# Interface edits in a minibinder against a DUF664 domain-containing protein

The target is a DUF664 domain-containing protein from Chloroflexota.

Target sequence: MHKLDIVTLVSYTFWADMRVLNACEKVSPEDFVRAASPDPGWHSLRGTLVHALDTAYGWRTALQELEDTGVINESNFADATSLKRRWEDERNAWMEYVTKLTDDDLNAIWWSQGESKRTRWQTIMHVVNDLTHHRSEAAAILTGYGQSPGELDFDQYIVDVMPRQEQ

Starting binder: SDIEQFIELGKTIVKKYDNEEDQYDAFLKFVDEGDEYDDFIKLLKTFDRNTFVMRIIKVWRLVRKEEEEEGGEEEEN

Backbone model:
């Protein structure tokens, strides 16, 4: 696994998340927290995104071997703007973490208890994939509220972000 | 706190075994059986499988962590 590819995937993932959170700021406070129908398993739009954020935070701090066992709770976020700010902090922390890794770090086994061995890159790819799942759940709820986040695909990230790096 | 108490109990349990695999198995059994008595275990069990695995990894490291000596140096023969 190549470091620059992992950095690109993490950067893309949070770019797509920010588009979802921008859309969340356009729904009513009631729609942000009310029970979704259908319910994707996290109760509400807020619940879905808080679960995704908590999981991303938990895996990052596990990968960094930090002693932090905190849980990000839905009750911490009165509105979408406060959730977006915490998400921005998590994006910045993830980018700082992955940009300091080497290819050897990414291919190293970091956890080998229980069922199987895991490399760092496998765990990071799990987080990217998990965020994609929950982002899709949130986008479906948002579309039902008339606030679709628009394009979230990696191809759109290539068009919008990556060519600017050459200018 | 509840997590600190849980970690100390976990350390006591795993010290009874002399290899990491047996220690991890004992730790997982402790987590499985402790939800009646421990609010942190109860919270852990409210999460989906994926979140639960992530939280177990983090707590396992704290259970395995040895405390550094504190309170100064004492030389006794």

All structures and effects on binding described here are computed, not measured.

## 1. M54F

The first variant enlarges Met54, which lies in binder helix 4 against the target's Gly58 and Trp59. Predicted affinity is essentially unchanged. Phenylalanine keeps both contacts and reaches target Thr55, suggesting that there is room for a ring. The starting binder remains the best design so far, the parent and reference for each variant until it is replaced.

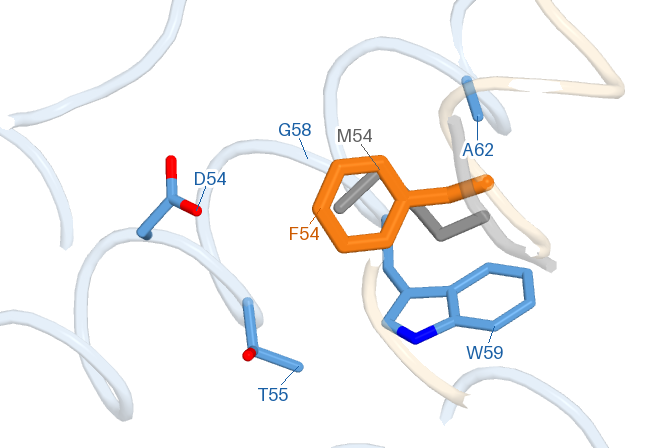
M54F near target Thr55, Gly58 and Trp59, with the old side chain gray, the new one orange and target residues blue. In every panel, a dashed line is a polar contact in that particular model; the description keeps to bonds found in a majority of the models.

## 2. I3L+T51V+V53K+R55A

Binder Ile3, in helix 1, touches target Thr69. In helix 4, Thr51 hydrogen-bonds to target Thr55, Val53 meets target Trp59, and Arg55 pairs with target Asp54 while contacting Gly70 and Val71. Editing all four sharply decreases predicted affinity, and the binder cannot be placed reliably. Lost polar bonds or a charge beside Trp59 could be responsible, but the edits cannot be separated.

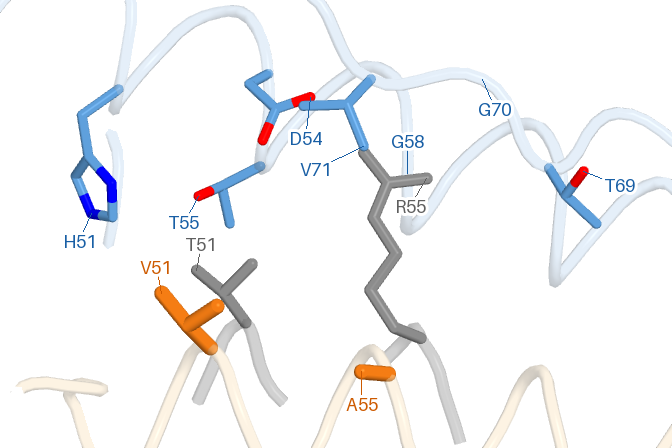
R55A and T51V with target Asp54, Thr55, Gly70 and Val71.

## 3. Y24N+T51N+R61S+L62R

Tyr24, in binder helix 2, rests against target Trp111, Gln113 and Gly114. Binder Thr51 bonds to target Thr55, Arg61 engages target Ala62, Glu65 and Trp110, and Leu62 touches target Glu67. The combination is predicted to be strongly deleterious. No dependable binding mode emerges, and the missing aromatic ring is only one possible cause.

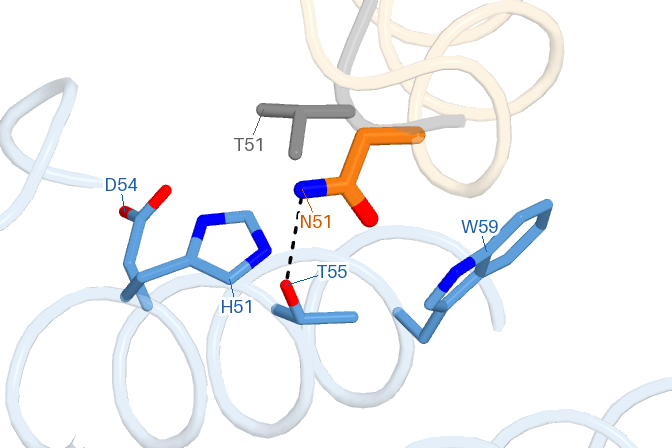
T51N with target His51, Asp54, Thr55 and Trp59.

## 4. D18N

This edit neutralizes Asp18, a binder loop residue without lasting target contact. Predicted affinity is lower. Asparagine does not engage the target either, so the contacts leave the result unexplained.

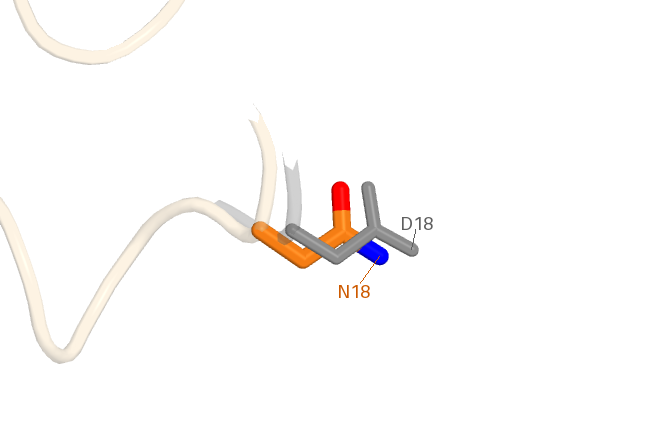
D18N, with the earlier binder superimposed on the new pose.

## 5. N50D

Asn50, early in binder helix 4, touches and hydrogen-bonds to target His126. Aspartate here is predicted to be neutral in effect and is not kept. It adds a hydrogen bond to target Trp59, a gain perhaps offset by repulsion from the target's nearby Asp130.

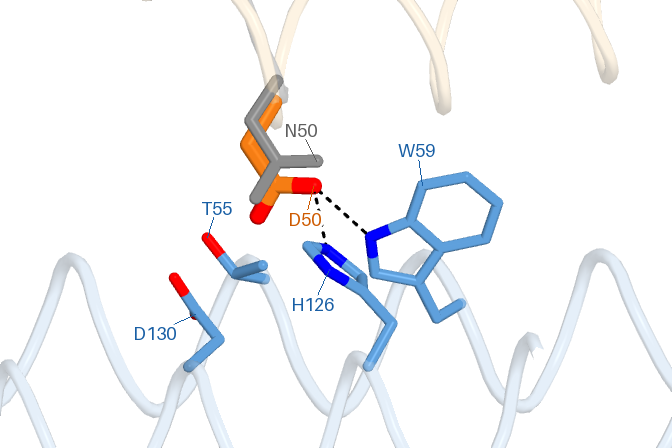
N50D with target Trp59, His126 and Asp130.

## 6. G71E

Gly71 sits at the end of binder helix 4 and makes no persistent contact with the target. With glutamate, predicted affinity stays about the same, and the edit is dropped. The new side chain likewise finds no partner.

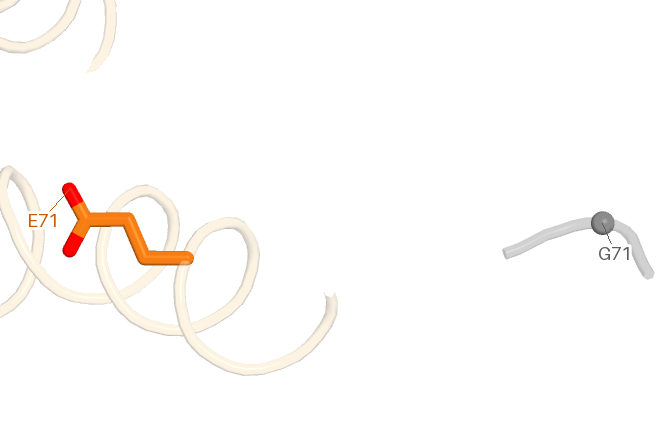
G71E, with the earlier binder overlaid on the new pose.

## 7. Y24S

Serine replaces the binder tyrosine that lies against target Trp111, Gln113 and Gly114. The edit is predicted to destabilize the complex greatly, leaving the binder's position uncertain. Serine is probably too small to cover the same surface.

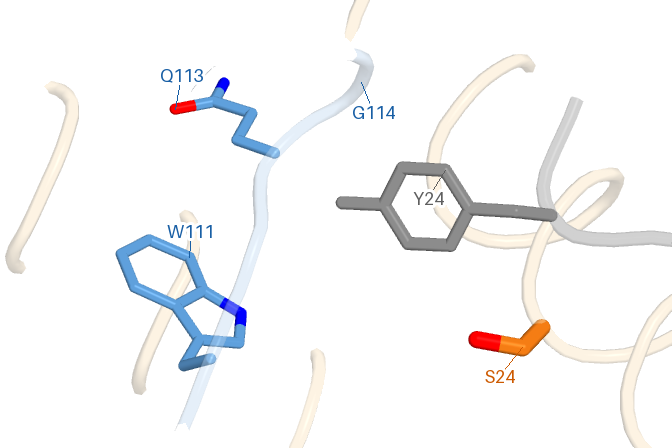
Y24S with target Trp111, Gln113 and Gly114.

## 8. I57T

Ile57, in binder helix 4, nestles among target Trp59, Trp110 and Trp111. Predicted affinity is far lower with threonine, and no well-defined complex results. A smaller, polar side chain is likely a poor match for this aromatic cluster.

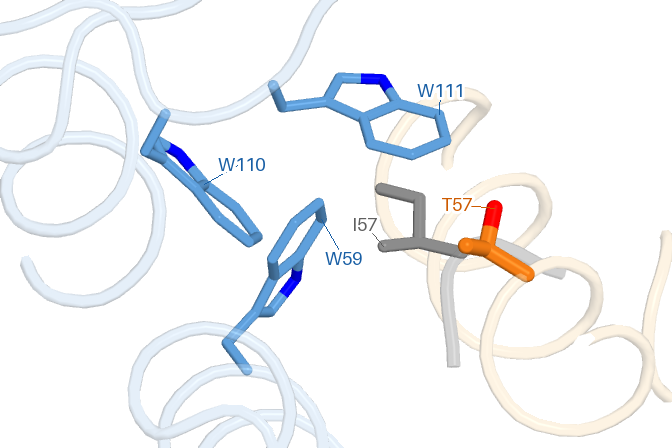
I57T with target Trp59, Trp110 and Trp111.

## 9. F47I+R49L+I57H+V59I

Binder Ile57 now changes together with Phe47, a loop residue touching target Val71, and with Arg49 and Val59, which lack regular target contacts. Predicted affinity decreases.

His57 hydrogen-bonds to target Trp111 but leaves Trp59 and Trp110, Ile47 loses target Val71, and Ile59 only grazes target Thr69. Poorer hydrophobic packing may outweigh gains elsewhere, such as a bond from binder Asp48 to target His51, although no single edit can be blamed.

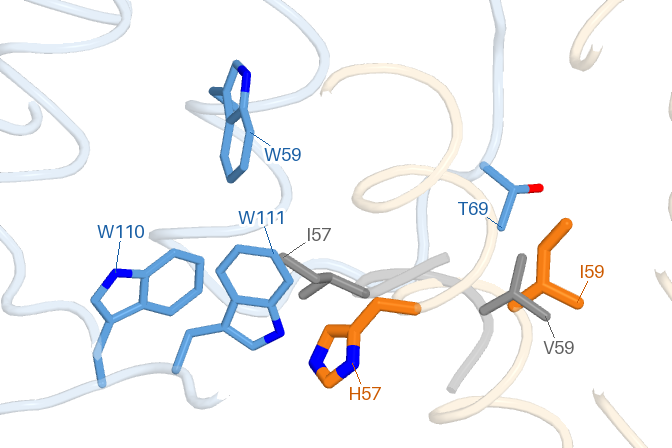
I57H and V59I with target Trp59, Thr69, Trp110 and Trp111.

## 10. Y24Q

Glutamine, longer than serine, takes the place of binder Tyr24 beside target Trp111, Gln113 and Gly114. Predicted affinity decreases steeply, and the model settles on no trustworthy arrangement. Together with Y24S, this suggests that a polar side chain cannot stand in for the ring in this design.

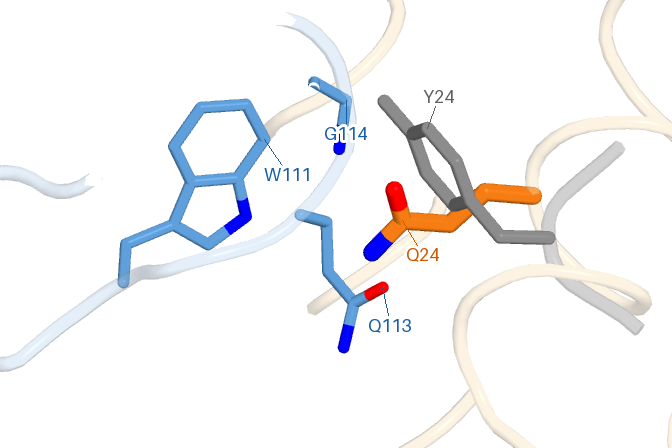
Y24Q laid onto the earlier pose, with target Trp111, Gln113 and Gly114.

## 11. L62K

Leu62, in binder helix 4, lies against the acidic target residue Glu67. Lysine is predicted to be strongly beneficial, and this variant becomes the best design so far.

Lys62 itself holds no consistent contact. Elsewhere, binder Ile3 gains target Gly70, binder Glu20 moves from target Gln113 to Trp111 and Ser116, and binder Tyr24 also leaves Gln113. A positive charge may suit the target's acidic loop around Glu67 better than leucine does, but no direct pairing accounts for the gain.

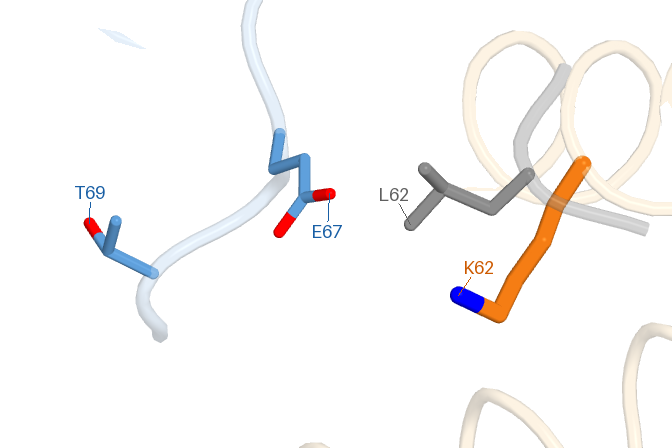
L62K with target Glu67 and Thr69.

## 12. E68K

With Lys62 in place, this edit reverses the charge of Glu68, late in binder helix 4 and without a stable target partner. Predicted affinity is much lower, and the docking becomes unreliable. The contacts offer no explanation, but added positive charge is evidently not favored everywhere.

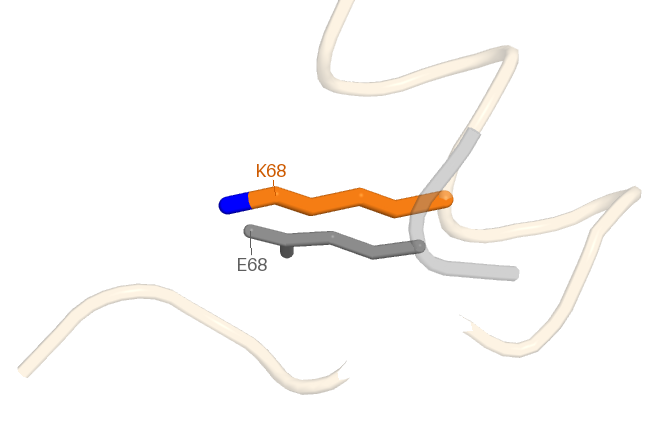
E68K in binder helix 4.

## 13. E20R

Glu20, in binder helix 2, now hydrogen-bonds to target Trp111 and Ser116 and forms a salt bridge with Arg118. Arginine is predicted to destabilize the complex severely. No clear binding geometry remains, plausibly because attraction to Arg118 turns into repulsion.

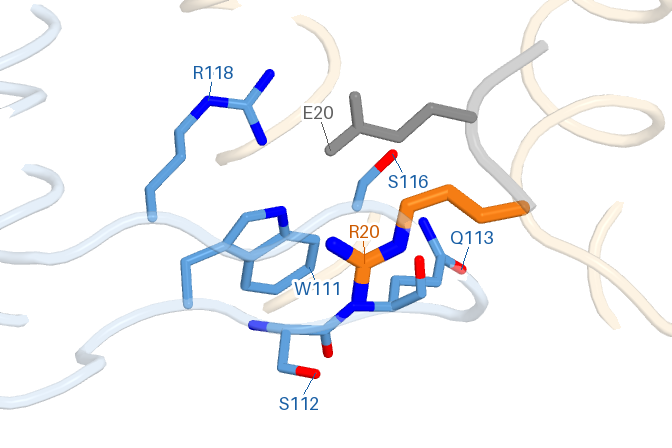
E20R laid onto the earlier pose, with target Trp111, Ser116 and Arg118.

## 14. E20I+M54F+R61N+E73D

Binder Glu20 has the polar contacts just described, while Met54 touches target Thr55, Gly58 and Trp59. Binder Arg61 bonds to the backbone of target Ala62 and leans on Glu65, and binder Glu73 lies in a loop without a regular partner. Predicted affinity increases, and all four edits join L62K in the best design so far.

Ile20 rests on target Trp111, Phe54 covers target Gly58 and Trp59, Asn61 only brushes the target, and Asp73 stays free. Binder Asp48 and Asn50 gain hydrogen bonds to target His51 and Asp130, respectively, and binder Trp60 reaches target Ser112. Hydrophobic contact at position 20 may compensate for the lost salt bridge. The credit belongs to the set, however, and M54F alone was neutral in the starting binder.

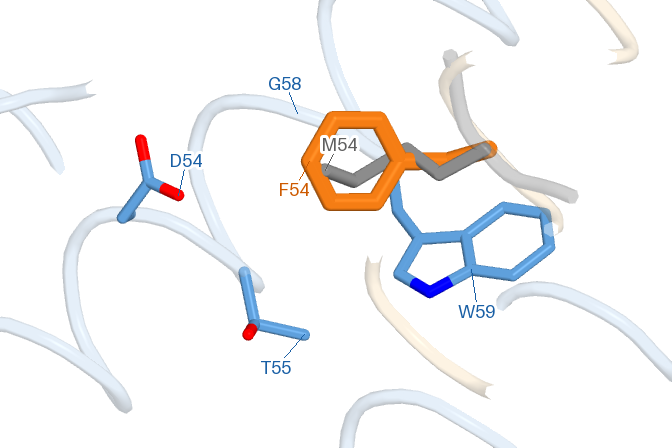
M54F with target Asp54, Thr55, Gly58 and Trp59.

## 15. D48G+F54I+R55N+W60Y

In the binder, loop residue Asp48 contacts target Trp42 and His51, and Phe54 covers target Gly58 and Trp59. Arg55 forms salt bridges with target Asp54 and Asp68, while Trp60 lies along target Trp111 to Gln113. For this variant, predicted affinity is far lower.

Ile54 still fits against the target, but Gly48 loses its contacts, Asn55 and Tyr60 make only glancing ones, and binder Ile3 leaves target Asp68 and Gly70. The missing salt bridges are a likely contributor among several.

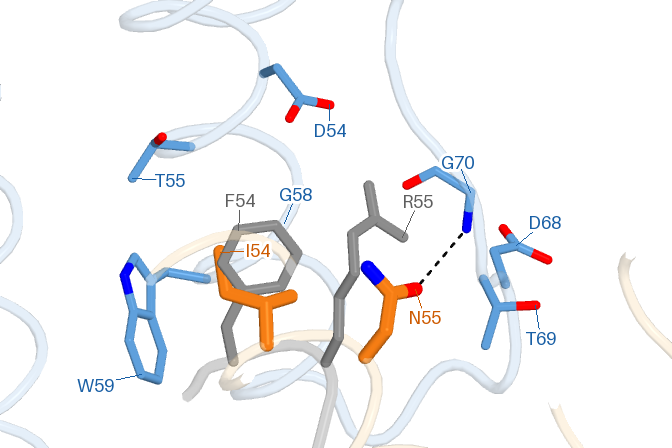
F54I and R55N with target Asp54, Gly58, Trp59 and Asp68.

## 16. N50D

This edit returns in a design where binder Asn50 hydrogen-bonds to target Trp59, His126 and Asp130. Predicted affinity barely moves, so asparagine stays. Aspartate keeps the bonds to Trp59 and His126 but faces Asp130 with a like charge. A new salt bridge from binder Lys65 to target Glu65 may balance that cost.

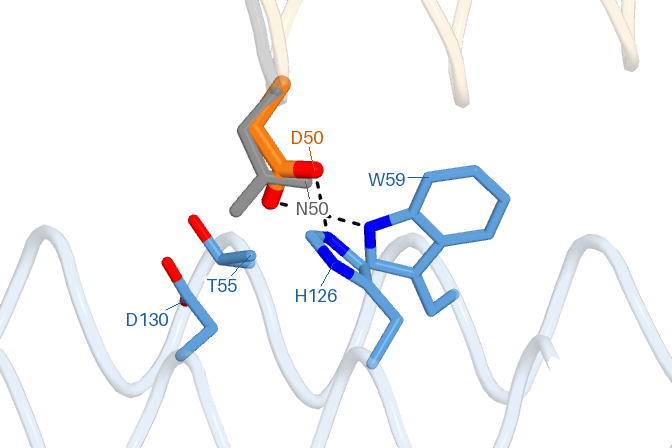
N50D beside target Thr55, Trp59, His126 and Asp130.

## 17. F47M+V53W+R55M+K58L

Binder Phe47 touches target Val71, Val53 touches target Trp59, and Arg55 pairs with target Asp54 and Asp68. Binder Lys58 hydrogen-bonds to target Thr61 and meets Ala62 and Asp68. Together the edits are predicted to be highly deleterious, and no credible complex is obtained. Removing positive charges beside acidic target residues, or crowding Trp59 with another tryptophan, could each contribute.

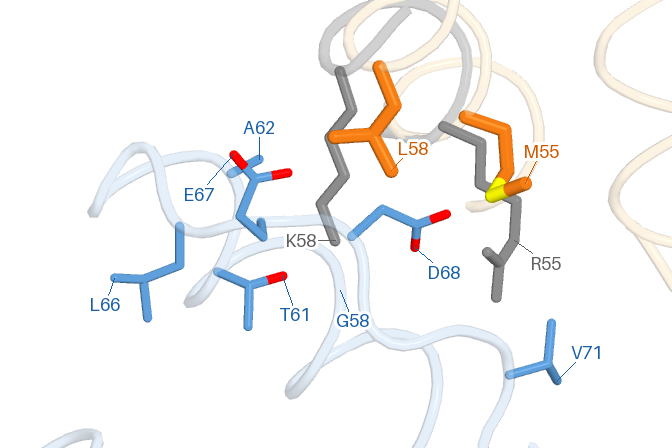
K58L and R55M with target Thr61, Ala62, Asp68 and Val71.

## The final design and what the target favors

The best design overall is variant 14, carrying E20I+M54F+R61N+L62K+E73D. Its predicted affinity is far higher than that of the starting binder, and its interface is modelled with confidence.

Final sequence: SDIEQFIELGKTIVKKYDNIEDQYDAFLKFVDEGDEYDDFIKLLKTFDRNTFVFRIIKVWNKVRKEEEEEGGDEEEN

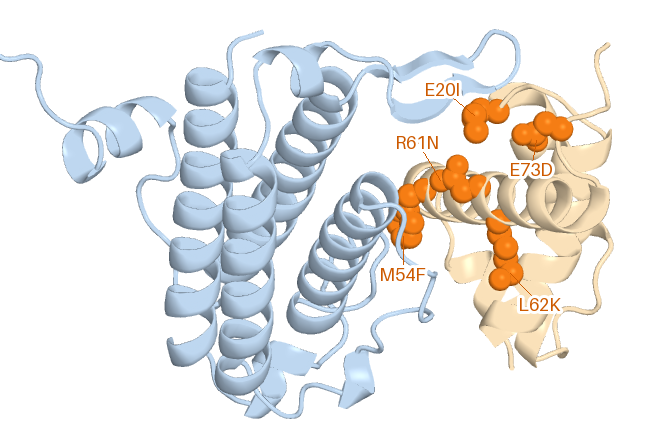
The final complex, with the target pale blue, the binder pale orange and side chains that differ from the start as orange spheres.

The predictions favor a binder whose helix 4 presents a hydrophobic face to the target's Trp59, Trp110 and Trp111. Binder Ile57 is central, supported by Val53, Trp60 and phenylalanine or methionine at position 54. Ile20 adds contact with target Trp111, and Phe47 with target Val71.

Around this core, the favored side chains are polar or basic. Binder Asp48 bonds to target His51, and position 50 accepts asparagine or aspartate. Binder Arg55, Lys58 and Lys62 face the target's acidic residues, with Lys62 pairing with Glu67 in the final model. Of these three, only Lys62 is supported by an isolated edit.

The predictions disfavor a small polar residue at binder position 57, arginine at 20, and combinations that remove Arg55. They also argue for keeping Tyr24, whose polar replacements are costly in the starting binder, although it is not among the final contacts. Positions outside the interface deserve caution too, since D18N and E68K both lower predicted affinity.